Mutating a minibinder against a DUF1659 protein

The target was a DUF1659 domain-containing protein from Alteribacter, possibly a single domain of it. The site covered a helix, a neighbouring strand and the loop between them. All structures and changes in binding described here were computed, not measured.

Target sequence: MKGGDHMPTTKNSRLSLIFRTGFDDEGMDVERVRNFQNVKTDAGNEGLAQAAAALASLQVHPLTRIERNNTYDLPGQ

The starting binder had 74 residues and three helices: NEEEVEEAVDYLLNGGKSEQFKNMEERKRLFEILLKFAKRIKELEEEGEEEEFDEELDELLNELLDIIESMKLN

Modelled complex:
């Protein structure tokens, strides 16, 4: 087993806050996404959720979901 | 507005389960960061920005995360 590059390392983390801002002519949710491109890769999910909730409280649209996207460096070559 | 920022600060200080967060320095720093968030969001809305990346917000998020992590370590 390759010990030195053993676990994937997170190369980059991105966070998306998805808000519902209204409804379209057909009654479907209209969503706005606030993206953060360079989130600290060692930030925990709990801290991200707390930050997202605090940010959501600064505006009137409901936060419908929070998404984290991680890009990993896989070991090898 | 500032009252919503104050509530967000209180949320973070209480939801972190830290015993008494410190103290006024950390509360003041949280307030300033969240206030800058609120002002920048408002500016973007006035400019008609729609869900695009914003470098200032990105930097402010990371500052906020640093404080949240610091509170959990103390």
């Amino acid at each position: 087993m390759k010990g030195g590059d053993h676990m994937p390392t997170t190369k980059n983390s991105r966070l998306s806050l998805i808000f519902r801002t209204g409804f379209d002519d057909e009654g479907m949710d209209v969503e706005r996404v606030r993206n953060f491109q360079n989130v600290k890769t060692d930030a925990g999910n709990e801290g991200l959720a707390q930050a997202a909730a605090a940010l959501a409280s600064l505006q009137v649209h409901p936060l419908t979901r929070i998404e984290r996207n991680n890009t990993y460096d896989l070991p090898g070559q | 507005n500032e009252e919503e920022v104050e509530e967000a600060v209180d949320y973070l200080l209480n939801g972190g389960k830290s015993e008494q967060f410190k103290n006024m320095e950390e509360r003041k720093r949280l307030f300033e960061i969240l206030l800058k968030f609120a002002k920048r969001i408002k500016e973007l809305e006035e400019e008609g920005e729609e869900e695009e990346f914003d470098e200032e917000l990105d930097e402010l998020l990371n500052e906020l995360l640093d404080i949240i992590e610091s509170m959990k370590l103390n």

Each round mutated the running best and was compared with it.

Round 1 made A38K in the binder's second helix, where alanine had grazed target Leu58. The modeled interface afterwards was plausibly more stable. Lysine hydrogen-bonded to the Leu58 backbone, although binder Val5 lost its contact with that residue. The longer side chain probably reached a polar partner that alanine could not. This became the running best.

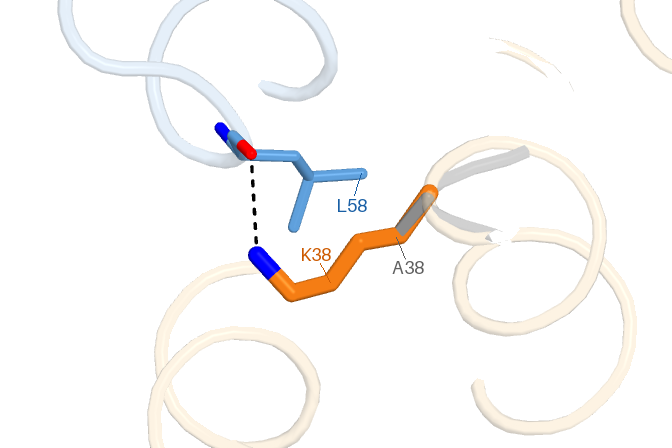
A38K beside target Leu58, with the old side chain gray, the new one orange and target residues blue. Here and below, any dashes link polar atoms that lie close in one sampled model; only those that persist from model to model count as bonds in the text.

Round 2 made E4K+L65I. In the first helix, Glu4 had brushed target Leu58, and in the third, Leu65 had rested against target Leu48. When the pair was modeled, the complex was essentially unaffected. Lys4 stayed peripheral, and Ile65 kept the Leu48 contact, suggesting that either aliphatic shape fitted. The pair was not kept.

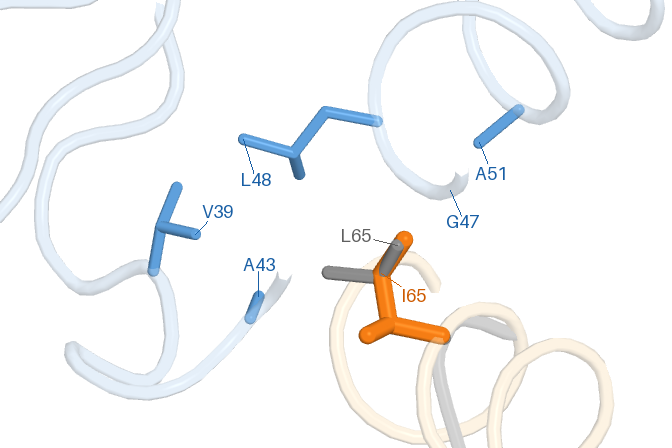
L65I among target Val39, Ala43, Leu48 and Ala51.

Round 3 made L61I in the third helix, where leucine had packed against target Phe36. With it introduced, the predicted complex was about as tight as before. Isoleucine touched both Phe36 and target Leu55, apparently trading one adequate hydrophobic fit for another. Leucine stayed.

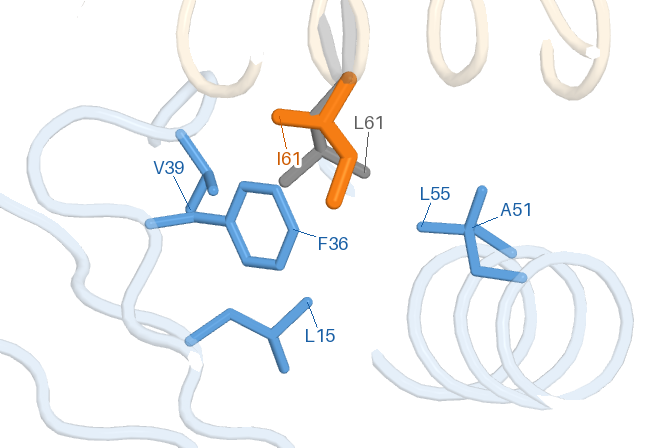
L61I near target Phe36 and Leu55.

Round 4 logged D58P+L61K. Both old residues had touched target Phe36, and Asp58 had also hydrogen-bonded to the backbone of target Gln37. Predicted affinity worsened sharply. No reliable pose emerged, and the pair was dropped. Proline could have disrupted the helix and removed the hydrogen bond, while lysine would have brought charge into a hydrophobic patch. Either might have been enough.

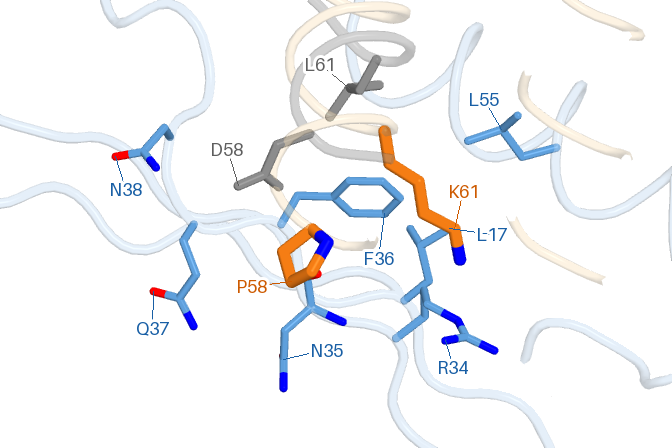
D58P+L61K laid onto the earlier pose, near target Phe36, Gln37 and Leu55.

Round 5 made E4K alone, at the glutamate that skimmed target Leu58. The modeled interface was plausibly as stable as before. Lysine only grazed target Ser57 and Leu58, probably too loosely for the charge reversal to matter. It was not kept.

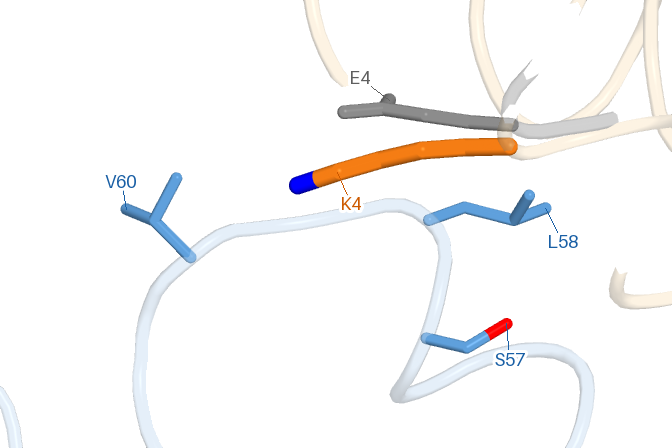
E4K beside target Ser57 and Leu58.

Round 6 made K72M in the binder's tail, where lysine had formed a salt bridge with target Glu46. When it was modeled, the complex showed little change. Methionine still lay against Glu46, and binder Glu69 gained contacts with target Ala43 and Gly44. The salt bridge seemed dispensable, but lysine stayed for now.

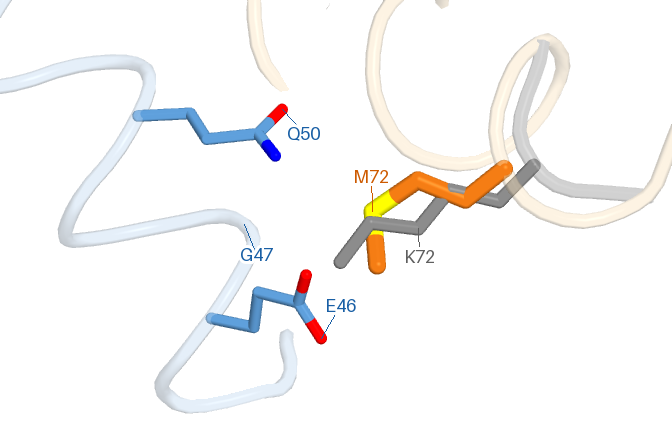
K72M near target Glu46, Gly47 and Gln50.

Round 7 made L12I+L61F. Leu12, in the first helix, had touched target Gln50 and Ala54, and Leu61 had touched target Phe36. With both introduced, the predicted complex was weaker. Ile12 lost Gln50, while Phe61 spread across target Leu15, Phe36, Val39, Ala51 and Leu55, and binder Asn62 lost target Val39. The ring may have crowded the patch, though the loss at position 12 could also have been responsible. Both were discarded.

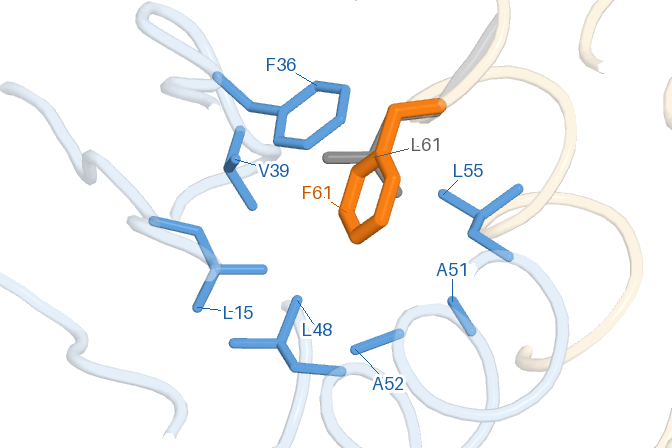
L61F among target Leu15, Phe36, Val39, Ala51 and Leu55.

Round 8 logged L44Q in the second helix, where leucine had scarcely reached target Arg34. Predicted affinity was maintained. Glutamine hydrogen-bonded to Arg34, but a bond at the rim may gain little over bonding to water. It was not adopted.

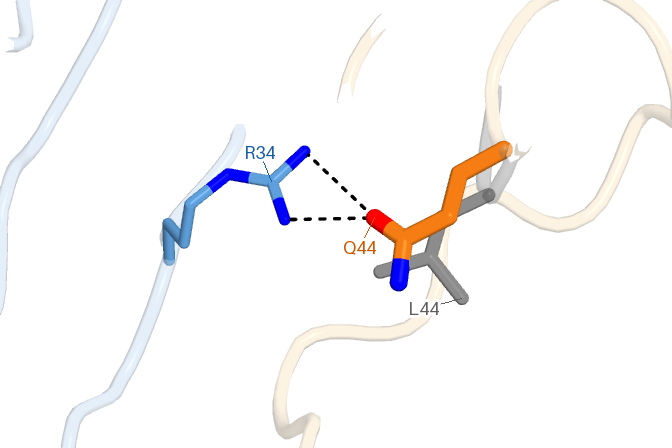
L44Q beside target Arg34.

Round 9 made K38M+L57V+K72H. Lys38 had bonded to the target's Leu58 backbone, Leu57 had leaned on target Arg34, and Lys72 had paired with target Glu46. The modeled interface was plausibly about as stable as before. Met38 packed against Leu58, Val57 against target Phe36, and His72 hydrogen-bonded to target Gln50. The new contacts may have offset the lost ones, and reach may have mattered more than charge at position 38. None was kept.

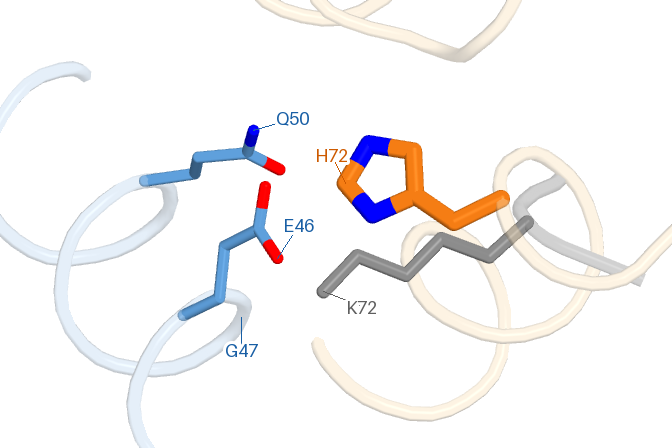
K72H near target Glu46 and Gln50.

Round 10 made Y11R in the first helix, where tyrosine had covered target Gln50, Ala53 and Ala54. When it was modeled, the complex was largely unaffected. Arginine made no lasting contact, so the ring's packing appeared to contribute little at this stage. Tyrosine stayed.

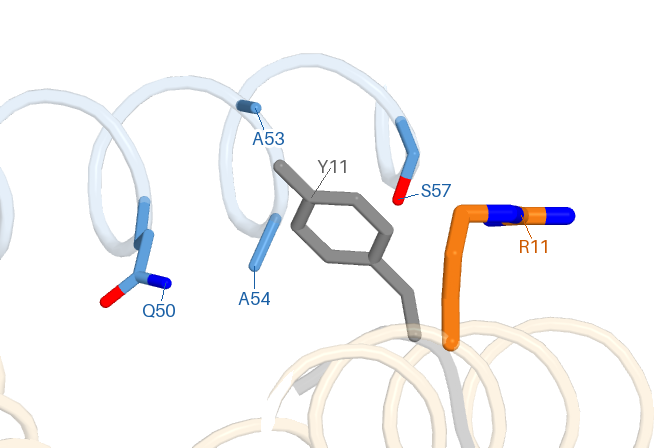
Y11R facing target Gln50, Ala53 and Ala54.

Round 11 made F37R+L65F. Phe37, in the second helix, had packed against target Phe36 and Leu55, and Leu65 against target Leu48. With the pair introduced, the predicted complex was far weaker. It had no dependable pose and was rejected. Burying arginine among hydrophobic residues and fitting a ring into leucine's space were both plausible costs, which this round could not separate.

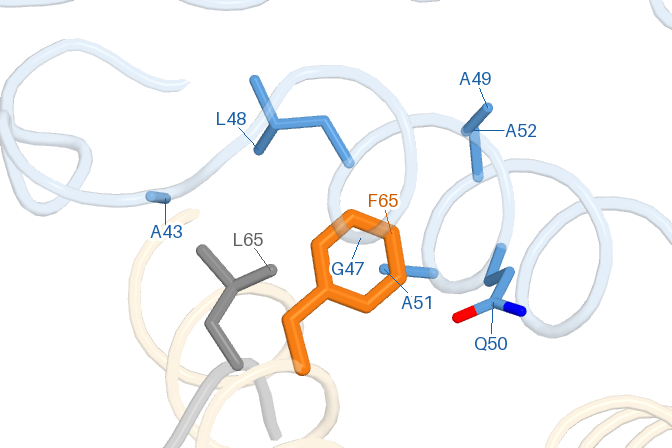
L65F laid onto the earlier pose, near target Ala43, Leu48 and Ala51.

Round 12 logged D66S in the third helix, where aspartate had formed a salt bridge with target Lys40. Computed affinity held steady. Serine hardly reached Lys40, suggesting that this charge pair also added little. Aspartate stayed.

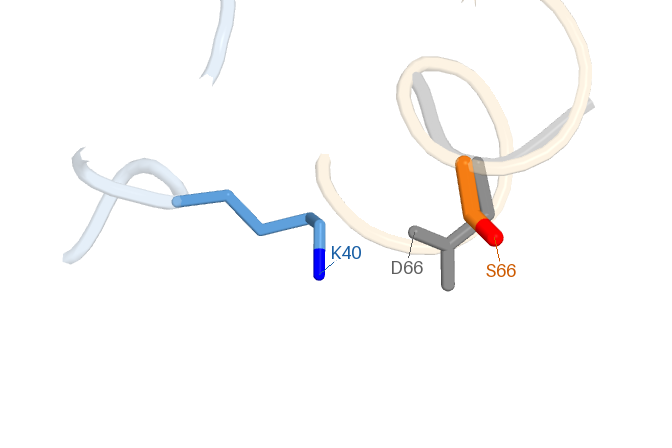
D66S beside target Lys40.

Round 13 made L57K+N62H+I68L, all in the third helix. Leu57 had touched target Arg34, and Ile68 target Ala51. Asn62 had hydrogen-bonded to the backbones of target Asn38 and Lys40 and packed against target Val39. The modeled interface was plausibly less stable. Lys57 bonded to the target's Asn35 backbone and Leu68 added target Gln50, but His62 kept only the Asn38 bond and lost Val39. Binder Tyr11, Asp66 and Lys72 also lost contacts. An amide may suit this loop's backbone better than a ring, though no mutation was isolated. The set was dropped.

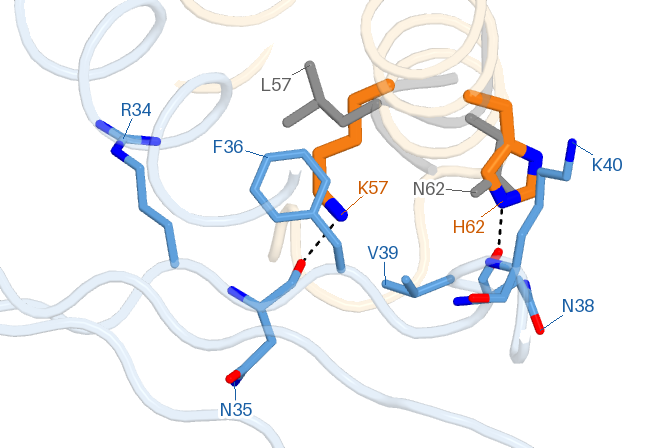
L57K+N62H along target Arg34, Asn35, Asn38 and Lys40.

Round 14 made N1M+G15K+I68V. Asn1 had made no stable contact, Gly15 in the first helix had just reached target Gln50, and Ile68 had rested on target Ala51. When the set was modeled, the complex was stabilized. Met1 remained free, Lys15 packed against Gln50, and Val68 sat on target Gly47. Binder Leu65 and Glu69 gained target Ala43, and Glu69 bonded to the target's Gly44 backbone. The smaller valine may have let the helices settle closer while lysine added surface, but the credit belonged to the set. It became the running best.

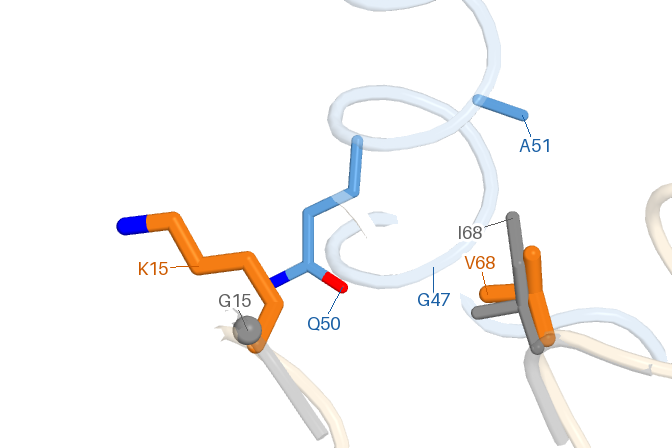
G15K+I68V around target Gly47, Gln50 and Ala51.

Round 15 made F53Y in the loop before the third helix, where phenylalanine had lain against target Gln37. With it introduced, the predicted complex was no different overall. Tyrosine kept that contact, and binder Glu52 reached target Val33. The hydroxyl apparently found no partner, and it was not kept.

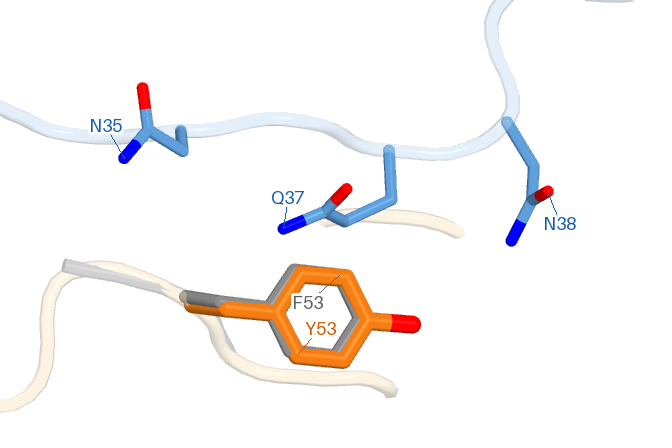
F53Y near target Asn35, Gln37 and Asn38.

Round 16 logged L12W, at the leucine touching target Gln50 and Ala54. Predicted affinity worsened. Tryptophan held both contacts, but binder Tyr11 came away from target Gln50, Ala53 and Ala54. Since Y11R had shed those contacts harmlessly, the likelier cause was the bulky ring altering how the helices met. Leucine stayed.

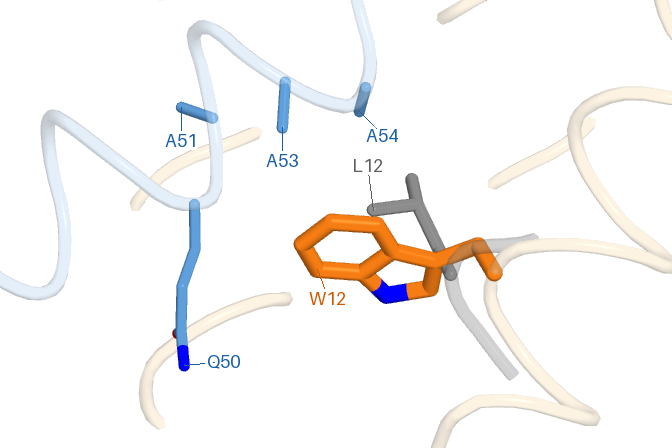
L12W near target Gln50 and Ala54, with the old binder laid onto the new pose.

Round 17 made E69M+K72G. Glu69, late in the third helix, had touched target Ala43 and bonded to the target's Gly44 backbone. Lys72 had engaged target Glu46 and Gln50. The modeled interface was plausibly more stable. Met69 packed against target Asp42 and Ala43, while Gly72 made no steady contact. Binder Lys17 took up a salt bridge with Glu46, and binder Tyr11 and Leu73 made new contacts with Gln50. Removing a negative charge near Asp42 may have helped, as may a more pliable tail. The pair became the running best.

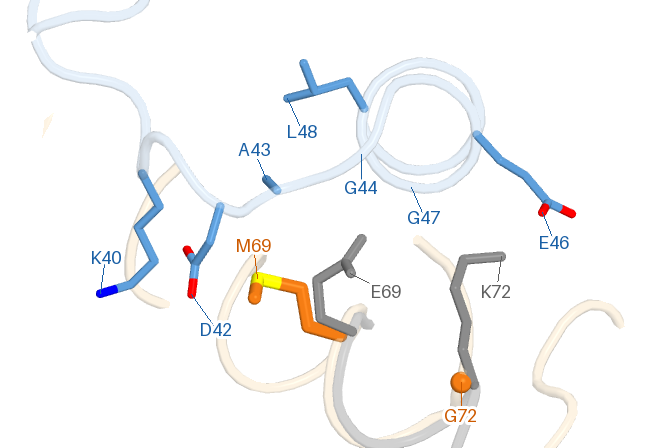
E69M+K72G near target Asp42, Ala43, Gly44 and Glu46.

Round 18 made K17G+E50D+G72M, all in loops. Lys17 had paired with target Glu46, while Glu50 and Gly72 had no persistent contacts. When the set was modeled, the complex was destabilized. Gly17 lost the salt bridge, Asp50 formed others with target Arg32 and Arg34, and Met72 touched target Glu46 and Gly47. Binder Tyr11, Leu65 and Met69 each lost a contact. Methionine at 72 had been harmless earlier, so any cost there probably depended on its changed neighbours; losing Lys17 was another candidate. The set was dropped.

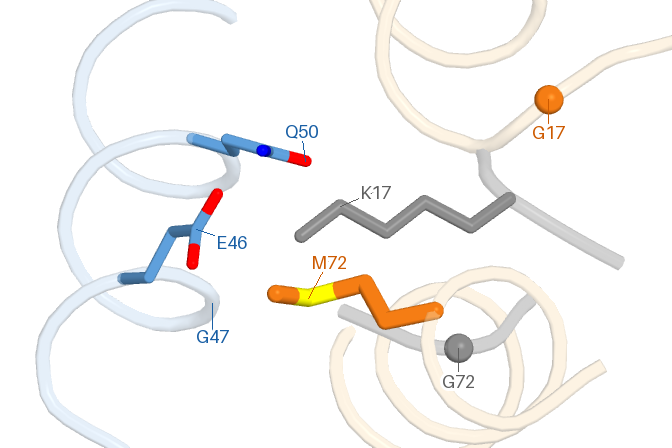
K17G+G72M near target Glu46, Gly47 and Gln50.

Round 19 made K38E+E45D+L65A. Lys38 had held target Leu58, Glu45 in the second helix had skimmed target Arg32 and Gln59, and Leu65 had packed against target Ala43 and Leu48. With these introduced, the predicted complex was far weaker. No trustworthy pose remained, and the set was rejected. Glutamate could not donate lysine's hydrogen bond, and alanine probably left a cavity, though their shares were unknown.

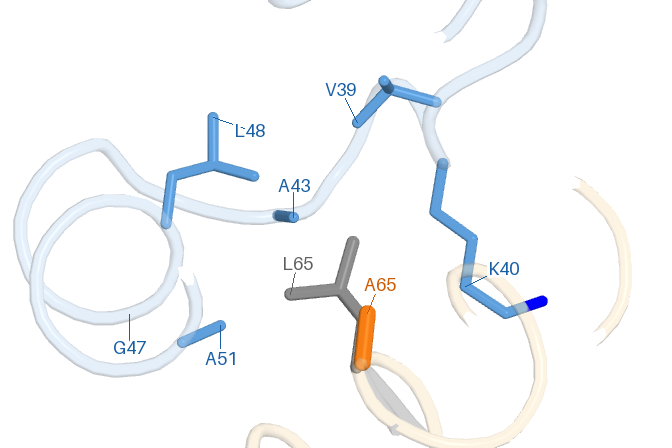
L65A laid onto the earlier pose, near target Val39, Ala43 and Leu48.

The overall best came from round 17 and carried N1M+G15K+A38K+I68V+E69M+K72G. It was predicted to bind far better than the start, with a confidently modeled interface.

Final sequence: MEEEVEEAVDYLLNKGKSEQFKNMEERKRLFEILLKFKKRIKELEEEGEEEEFDEELDELLNELLDIVMSMGLN

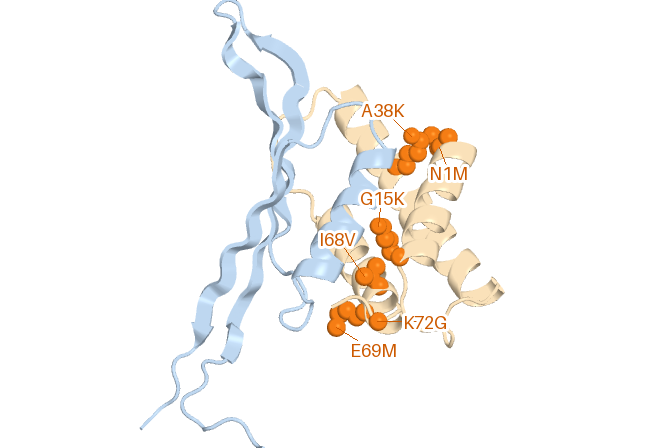
The final complex, with the target pale blue, the binder pale orange and the changed side chains as orange spheres.

The predictions favored a hydrophobic centre on target Phe36, Leu48 and Leu55, supplied by binder Phe37 and by leucine or isoleucine at 61 and 65. Beside it, the better designs retained binder Asp58 and Asn62, whose short polar side chains bonded to the target's loop backbone. They also had a long side chain at 38 reaching target Leu58, with lysine the only mutation that helped alone. Along the target helix and the loop before it, the favored binder combination was Leu12, Lys15, a small Val68, an uncharged Met69 and Gly72, with Lys17 facing target Glu46.

Extra contacts and rim salt bridges were poor guides to predicted gain. The changes to avoid were tryptophan at 12 and, on evidence from combined mutations only, charge at 37 or 61, proline at 58, histidine at 62, glutamate at 38, a ring at 61 or 65, and alanine at 65.